Designing an antibody against Francisella Cas4

The target is Cas4, a CRISPR-associated exonuclease from Francisella. The site combines helices with neighboring loops and a short piece of strand, and presents both charged and hydrophobic side chains.

Target sequence: MNMDIFDNDLSIPVNLIRQWCFCPRIVYYQELLAIKPNKPLWVAQGEEFHKKVEQLEKRRSFSRYGLENAIRHFNLSIKSQKYKLHGIVDWVIETDTNVYVVEYKTNPNPNSLGHKLQIAAYALLVQEYFAKPCKTTFLTSDKKSYEIKITDELINKLIKTISDILSTLDSGNKPDSSASDHQCIQCEYYNFCNDR

Starting antibody Fv: VH: EVQLVESGGGLVQPGGSLRLSCAASGFTSKFYEENWVRQAPGKGLEWVANINVITGWKYYVDSVRGRFTISRDNAKNSLYLQMNSLRAEDTAVYYCARTEDSEWLFVFGGFAYWGQGTLVTVSS VL: DIQMTQSPSTLSASVGDRVTITCRASQSVKNAIAWYQQKPRKAPKLLIYKAYTLQSGVPSRFSGSGSGTEFTLTISSLQPDDFATYYCQQGRYLPPTFGGGTKVEIK

Structure prediction before any mutation:
């Protein structure tokens, strides 16, 4: 592939960003070699939890997020030519002047760079879709909601990450691992990664 | 003061090549997108190419894809357009143009800064 | 590509007149419209972006309105410096595209 000649419709799914932050080789095995590992049980449990929380959130008041007189949007499918991203955004809260992303996780970690970049990617998508700023997002579970600010620094890291993913996919070269030994043991591609 | 200066225009035969340059000065802020926009004599404006200054991502209008290459030298704060396989319909004044910052939420547009233009003439 | 249809192509006006220029997109571009002024042998100058936001240093007699597919540039009281060609430009979809221009001439 040649990065100088882009298809204007080229985009990557948002989920590759968090996978890349865990280890770039996951993206290599998944996208270039087309290796599809079996889903672990914890992935299936997270999907079931997410569906249940989705139904509960449809009925919740806006007061949990400190917002009133807003419109809810669920499961928005958005594509961005500018940022070469596409994804489905679980929850969006739209006010007259701003939009907010709510991302549900079974075990939210507001300090995880992967989680921050993933929710920043959703913020870019909804910002473009609604033509309204999205500067505050919420990473949440049943019990807790963490506020994640979408700063210029975070957006710059996100754009760099998207660029690194696309460069790897274009070159076809196997990237270096970034995962710790602990992370490698938990990796779905443990049995395929033979140079650890 | 913010200033963009194009150079490298001239007369060239069909099938020939030219390289345009745009030197920037006076800028102190980040720019995410730099552009070439052209205007054929007596005609309207046509966007030609774009490069993102952070990622190096490049976009082209269909009529120039495969023939023109946009590039940037970040150290020199300079924008380039390599034009190959030139055709008569490429005859135009070529402007470099920049957006102000990333707060422009849409694909491209709102060119706040323009150079003076450099004329490219493609004829036998 | 998004076609931008600009009207009128030429407009005659006198100093002090209210001038309105219209731009229509072939599909919705929401508020991703910019307006430019261009004088002969000069580069375009940005007047309006995001449909209605005035660029720094542009006189307040210029204003923009519209959303979706229909947009207008208004000059509330035409001044001698305003005789020029005006272009709209959509920036929502690749490639960004310009209207055909409106030349504002002395009546």
């Amino acid at each position: 592939m040649n990065m100088d000649i882009f298809d204007n419709d080229l985009s990557i799914p948002v989920n590759l960003i968090r996978q890349w932050c865990f280890c770039p080789r996951i993206v290599y095995y998944q996208e270039l070699l087309a290796i599809k590992p079996n889903k672990p049980l914890w992935v299936a449990q997270g999907e079931e939890f997410h569906k249940k929380v989705e139904q509960l959130e449809k009925r919740r008041s806006f007061s949990r997020y400190g917002l009133e007189n807003a419109i809810r949007h669920f499961n928005l499918s958005i594509k961005s030519q500018k940022y070469k991203l596409h994804g489905i955004v679980d929850w969006v809260i739209e006010t007259d002047t701003n939009v907010y992303v709510v991302e549900y996780k079974t075990n939210p970690n507001p300090n995880s760079l992967g989680h921050k970049l993933q929710i920043a990617a959703y913020a870019l998508l909804v910002q473009e879709y609604f033509a309204k700023p999205c500067k505050t997002t919420f990473l949440t579970s049943d019990k807790k909601s963490y506020e994640i600010k979408i700063t210029d620094e975070l957006i710059n890291k996100l754009i760099k990450t998207i660029s690194d993913i696309l460069s790897t996919l274009d070159s076809g070269n196997k990237p270096d691992s970034s995962a710790s030994d602990h992370q490698c043991i938990q990796c779905e591609y443990y049995n395929f990664c033979n140079d650890r | 003061e913010v200033q963009l200066v194009e150079s490298g225009g001239g007369l060239v035969q069909p099938g020939g090549s030219l390289r345009l340059s745009c030197a920037a000065s006076g800028f102190t802020s980040k720019f995410y997108e730099e552009n070439w926009v052209r205007q054929a004599p007596g005609k309207g404006l046509e966007w030609v190419a774009n490069i993102n200054v952070i990622t190096g991502w490049k976009y082209y209008v269909d009529s120039v894809r495969g023939r023109f290459t946009i590039s940037r030298d970040n150290a020199k704060n300079s924008l380039y357009l390599q034009m190959n396989s030139l055709r008569a319909e490429d005859t135009a004044v070529y402007y470099c143009a920049r957006t102000e910052d990333s707060e422009w939420l849409f694909v491209f547009g709102g060119f706040a800064y323009w150079g003076q233009g450099t004329l490219v003439t493609v004829s036998s | 590509d998004i076609q931008m249809t600009q009207s009128p192509s030429t407009l005659s006006a006198s100093v002090g007149d209210r001038v309105t220029i219209t731009c229509r997109a072939s599909q919705s571009v929401k508020n991703a419209i910019a307006w430019y002024q261009q004088k002969p042998r000069k580069a375009p100058k940005l007047l309006i972006y995001k449909a209605y936001t005035l660029q720094s240093g542009v006189p307040s007699r210029f204003s923009g309105s519209g959303s979706g597919t229909e947009f207008t540039l208004t000059i509330s009281s035409l001044q001698p410096d305003d005789f020029a060609t005006y272009y709209c430009q959509q920036g929502r979809y690749l490639p960004p595209t310009f209207g055909g221009g409106t030349k504002v001439e002395i009546k």

Binder residues carry HC (heavy chain) or LC (light chain), while unlabelled residues are the target's; each chain is numbered sequentially. All structures and binding outcomes here are computed, not measured. Each candidate is compared with the parent, the best design so far.

If we introduce HC L105Y, HC F106R and LC L94F, should we expect improvement? HC L105 has no steady contact, HC F106 rests on A131, and LC L94 lies against N8 and Q81.

Result: No, expect a decline. The candidate has no reliable modelled placement, so contacts cannot show which swap is responsible.

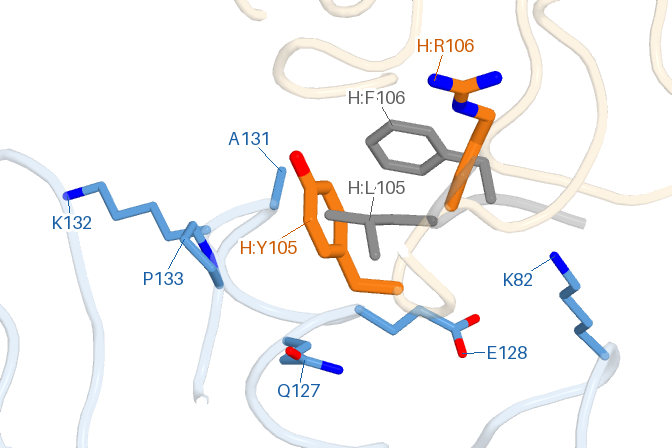
HC L105Y and HC F106R near Q127, E128 and A131, with old side chains gray, new ones orange and target residues blue. Throughout, dashed lines are the polar contacts of just the one model drawn; only those that persist from model to model count as bonds in the text.

Are HC Y32F, HC L105F and LC K30R a predicted upgrade or downgrade? HC Y32 hydrogen-bonds to N156, HC L105 is unengaged, and LC K30 grazes Y129.

Result: Neither; a sideways move. HC F32, lacking the hydroxyl, loses its bond, while HC F105 packs against L124 and Q127 and LC R30 against Y129. Loss and gains may cancel.

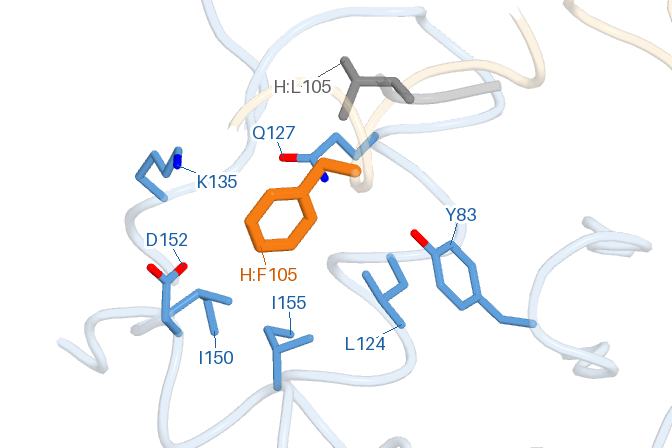
HC L105F beside L124 and Q127.

Should I expect HC F106R and LC Y93E to boost binding? HC F106 contacts A131, and LC Y93 only brushes Q81.

Result: No, expect a steep decline, with no dependable docking. Both swaps trade a ring for a charge; suspicion falls on HC F106R, shared with the first candidate, but it is not isolated.

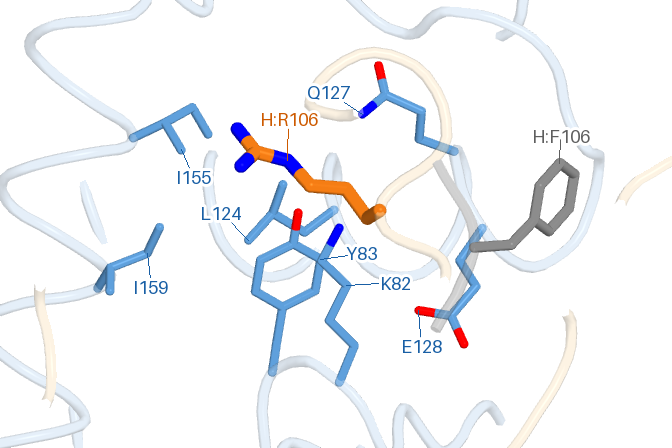
HC F106R overlaid on the parent's pose, near K82, Q127 and E128.

Are HC K58M, HC V107Q, LC Y93N and LC L94Q likely to gain or lose affinity? HC K58 is unengaged, HC V107 grazes K82, LC Y93 grazes Q81, and LC L94 contacts N8 and Q81.

Result: Likely neither; affinity probably holds. The binder shifts, and HC M58 meets N2, M3 and D4. Perhaps offsetting this, LC Q94 keeps only a glancing contact and HC W104 loses its backbone bond to K82.

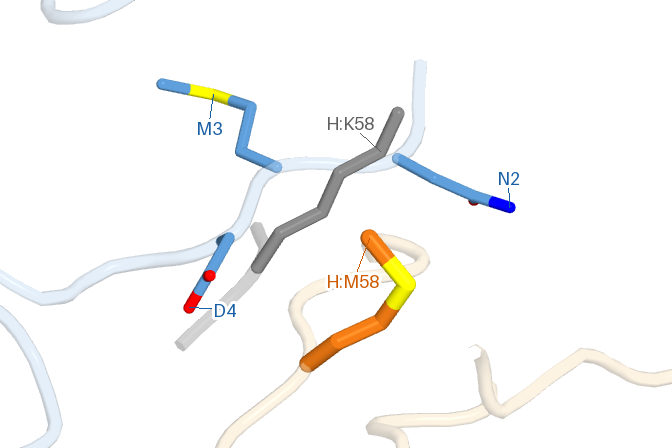
HC K58M beside N2, M3 and D4.

With HC W57I, HC F106Y, HC V107E and LC K30L, should we expect improvement? HC W57 covers Y83, K84, I162, S163 and L166. HC F106 contacts A131, while HC V107 and LC K30 skim K82 and Y129, respectively.

Result: No, expect a large decline. No trustworthy complex emerges. Isoleucine may be too small for the largely hydrophobic patch under HC W57, though the other swaps could contribute.

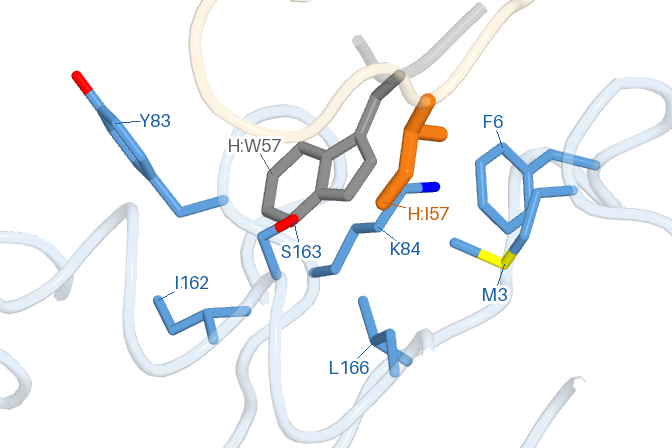
HC W57I overlaid on the parent's pose, near Y83, K84, I162 and L166.

Is the pair HC E33L and LC R92I a predicted upgrade or downgrade? HC E33 forms a salt bridge with K82, and LC R92 hydrogen-bonds to the E128 backbone.

Result: A large downgrade, leaving the placement uncertain. Hydrocarbon side chains can make neither interaction, so at least one of these polar anchors probably matters.

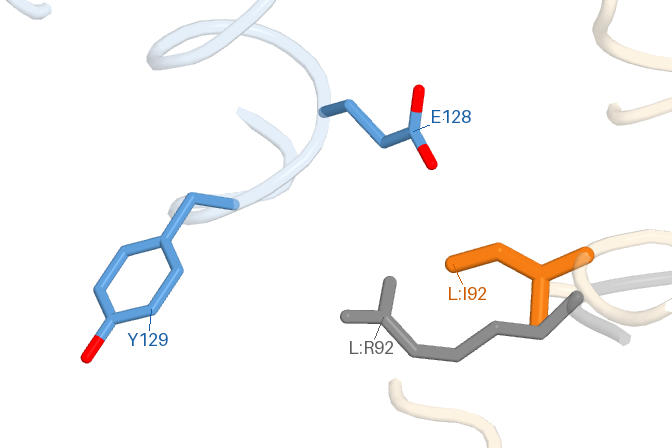
LC R92I overlaid on the parent's pose, near E128 and Y129.

Should I expect a boost from HC W104I, HC L105Y, LC K30N and LC Y93E? The HC W104 backbone bonds to K82, HC L105 is unengaged, and LC K30 and LC Y93 graze Y129 and Q81, respectively.

Result: Yes, a boost is likely. HC I104 packs against Q127, and HC Y105 against A131, K132 and P133. LC N30 bonds to the Y129 backbone, and LC R92 gains a salt bridge with E128. The broader contact plausibly helps, although no swap earns individual credit. All four enter the new parent.

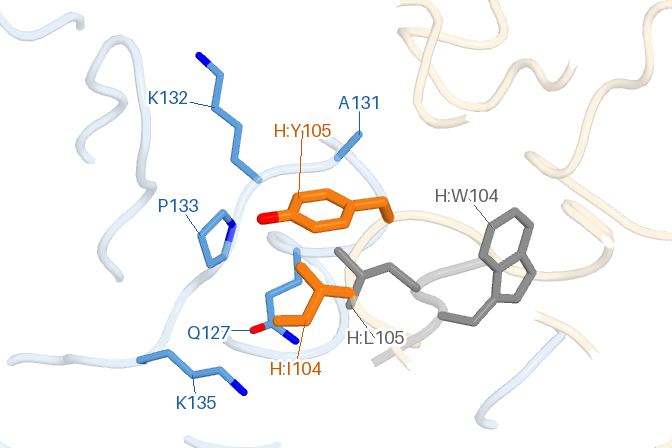
HC W104I and HC L105Y near Q127, A131, K132 and P133.

Is a candidate with HC W57F and LC L94F likely to gain or lose affinity? HC W57 spans Y83, K84, I162, S163 and L166; LC L94 contacts N8 and Q81.

Result: Likely to lose affinity. LC F94 keeps leucine's contacts, but the smaller HC F57 misses Y83. HC K58 also leaves F6, and the LC R92 salt bridge disappears. These losses may together explain the drop.

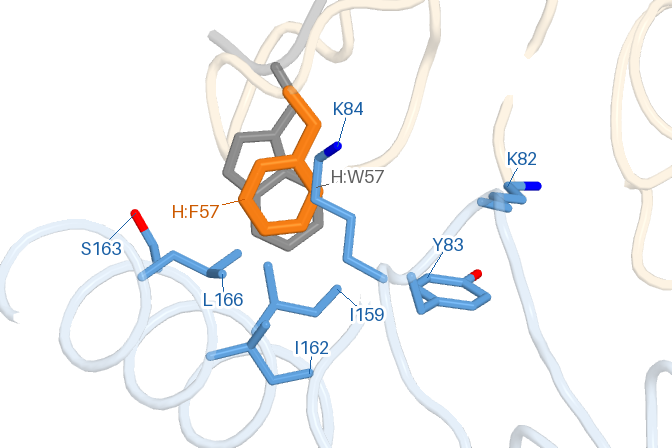
HC W57F near Y83, K84, I162 and L166.

If we introduce HC Y59N and LC L94R, should we expect improvement? HC Y59 lies against N8 and K84 and hydrogen-bonds to K84 and the Q81 and K82 backbone. LC L94 sits on N8 and Q81.

Result: No, expect a sharp decline. The model finds no convincing arrangement. Asparagine probably lacks tyrosine's reach, and arginine brings positive charge toward the target's lysines.

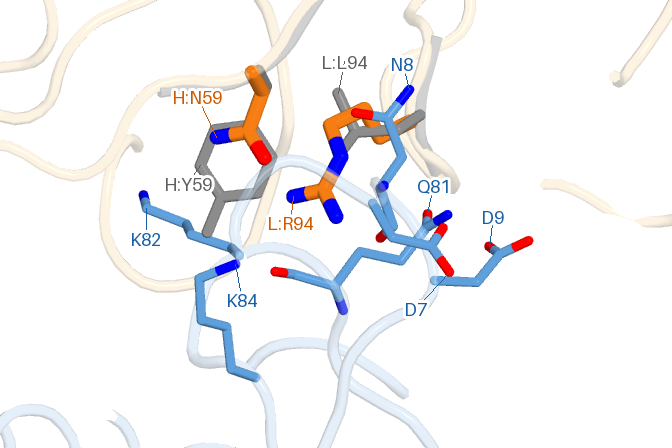
HC Y59N and LC L94R overlaid on the parent's pose, near N8, Q81, K82 and K84.

Do HC W57F, HC F106R and LC A32Y make a predicted upgrade or downgrade? HC W57 covers the patch around I162, the HC F106 backbone now bonds to K82, and LC A32 is unengaged.

Result: A downgrade. LC Y32 reaches A131 and bonds to the Q127 and E128 backbone, and HC R106 keeps its backbone bond. However, HC F57 misses Y83 and S163. That loss, or arginine's charge near K82, may outweigh the gains.

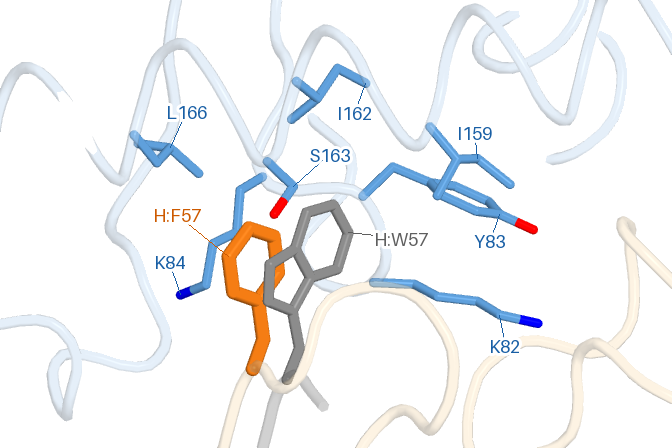
HC W57F beside Y83, I162, S163 and L166.

Should I expect HC W57Q and HC Y105F to boost binding? HC W57 occupies the same patch, and HC Y105 contacts A131, K132 and P133.

Result: No, expect a major decline, without a credible docked structure. Polar glutamine seems ill suited to I162 and L166, though the missing tyrosine hydroxyl could also matter.

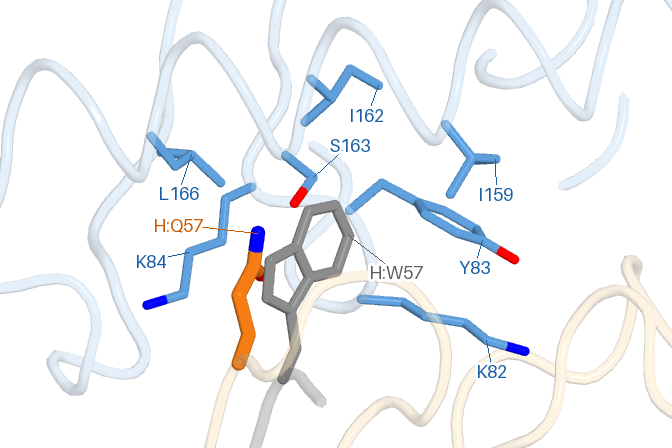
HC W57Q near Y83, I162 and L166.

Are HC F108W and LC E93G likely to gain or lose affinity? HC F108 lies against Q81 and K82, while LC E93 skims Q81.

Result: Likely neither. HC W108 touches the same residues, so its bulk apparently adds little, and LC G93 has no steady contact. The LC R92 salt bridge disappears without an evident cost.

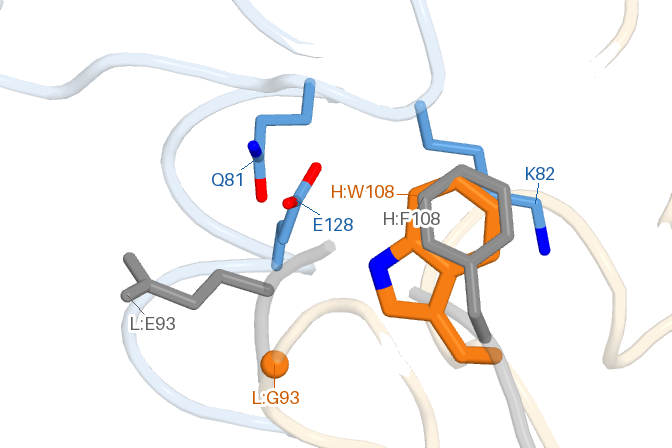
HC F108W and LC E93G near Q81, K82 and E128.

With HC W57F, LC A32Y and LC P96Y, should we expect improvement? HC W57 covers Y83, K84, I162, S163 and L166; neither LC residue makes steady contact.

Result: Yes, improvement is expected. HC F57 retains Y83 this time, LC Y32 contacts A131 and bonds to the E128 backbone, and LC Y96 packs against and hydrogen-bonds to K82. The earlier candidate sharing the first two swaps declined, which points to adding LC Y96, keeping HC F106, or both. All three swaps carry forward.

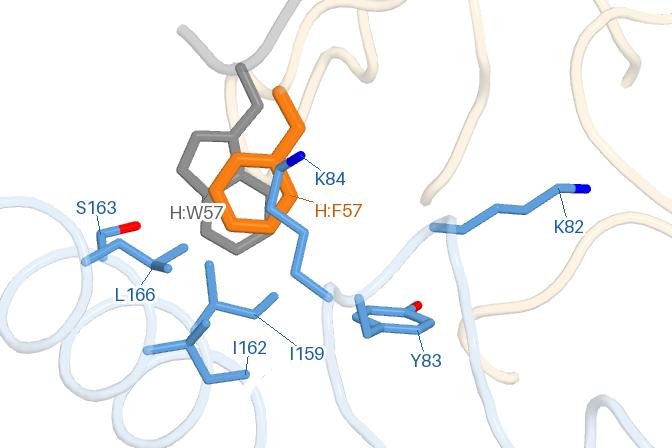
HC W57F near Y83, K84, I162 and L166.

Are HC I54L and LC L94F a predicted upgrade or downgrade? HC I54 grazes N156 and I159; LC L94 contacts N8 and Q81.

Result: An upgrade. HC L54 settles onto hydrophobic I159, and LC F94 extends to K82, although LC Y96 stops packing there. LC L94F appeared in earlier declines, so any benefit from it probably depends on its surroundings. Both swaps join the parent.

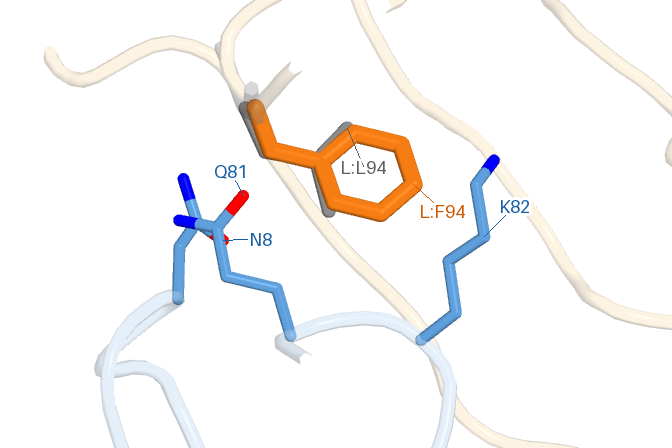
LC L94F beside N8, Q81 and K82.

Should I expect a boost from HC F31Y, HC Y59T, HC F108M and LC F94T? HC F31 is unengaged, HC Y59 and LC F94 both engage N8, Q81 and K82, and HC F108 now rests on A131.

Result: No, expect a steep decline. HC T59 retains only N8, LC T94 bonds to Q81 but loses its packing, HC M108 disengages, and HC Y31 merely brushes D152 and N156. New polar contacts apparently cannot replace the lost aromatic surface.

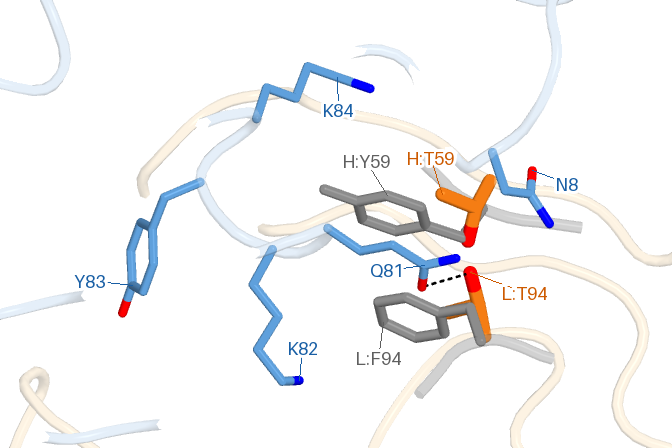
HC Y59T and LC F94T near N8, Q81 and K82.

Are HC F106R and HC G109A likely to gain or lose affinity? HC F106 now packs against E128, and HC G109 has no steady contact.

Result: Likely to lose affinity. HC R106 forms a salt bridge with D152 but leaves E128, and LC Y96 loses its bond to K82. HC A109 remains unengaged. Either swap may disturb the loop, though every candidate with HC F106R declines.

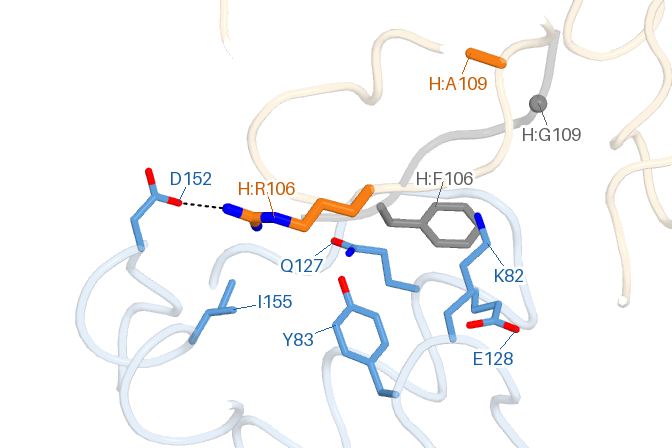
HC F106R and HC G109A near K82, E128 and D152.

The best design is the last parent, predicted to bind far better than the start, with a confidently modelled interface. It carries HC I54L, HC W57F, HC W104I, HC L105Y, LC K30N, LC A32Y, LC Y93E, LC L94F and LC P96Y.

Final sequence: VH: EVQLVESGGGLVQPGGSLRLSCAASGFTSKFYEENWVRQAPGKGLEWVANINVLTGFKYYVDSVRGRFTISRDNAKNSLYLQMNSLRAEDTAVYYCARTEDSEIYFVFGGFAYWGQGTLVTVSS VL: DIQMTQSPSTLSASVGDRVTITCRASQSVNNYIAWYQQKPRKAPKLLIYKAYTLQSGVPSRFSGSGSGTEFTLTISSLQPDDFATYYCQQGREFPYTFGGGTKVEIK

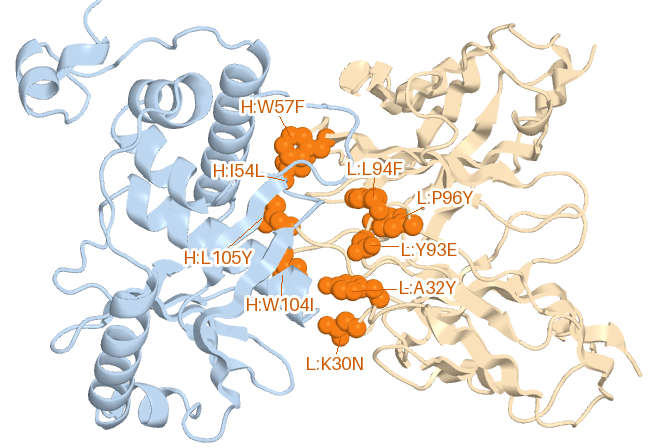
The final complex, with the target pale blue, the binder pale orange and changed side chains as orange spheres.

The predictions favor an aromatic ring at HC 57 over Y83, K84, I162 and L166, with leucine at HC 54 against I159. Around N8, Q81 and K82, they favor HC Y59 and a hydrophobic side chain at LC 94, with HC E33 and LC Y96 supplying polar partners for K82. Along Q127 to A131, they favor packing from HC F106 and HC F108 and polar contacts from HC I104's backbone, LC N30, LC Y32 and LC R92. HC Y105 ends up against D152 and I155.

Since swaps always come in groups, the cautions are inferences: avoid arginine at HC 106, nonaromatic residues at HC 57, small polar residues at HC 59, and making HC E33 and LC R92 both hydrophobic.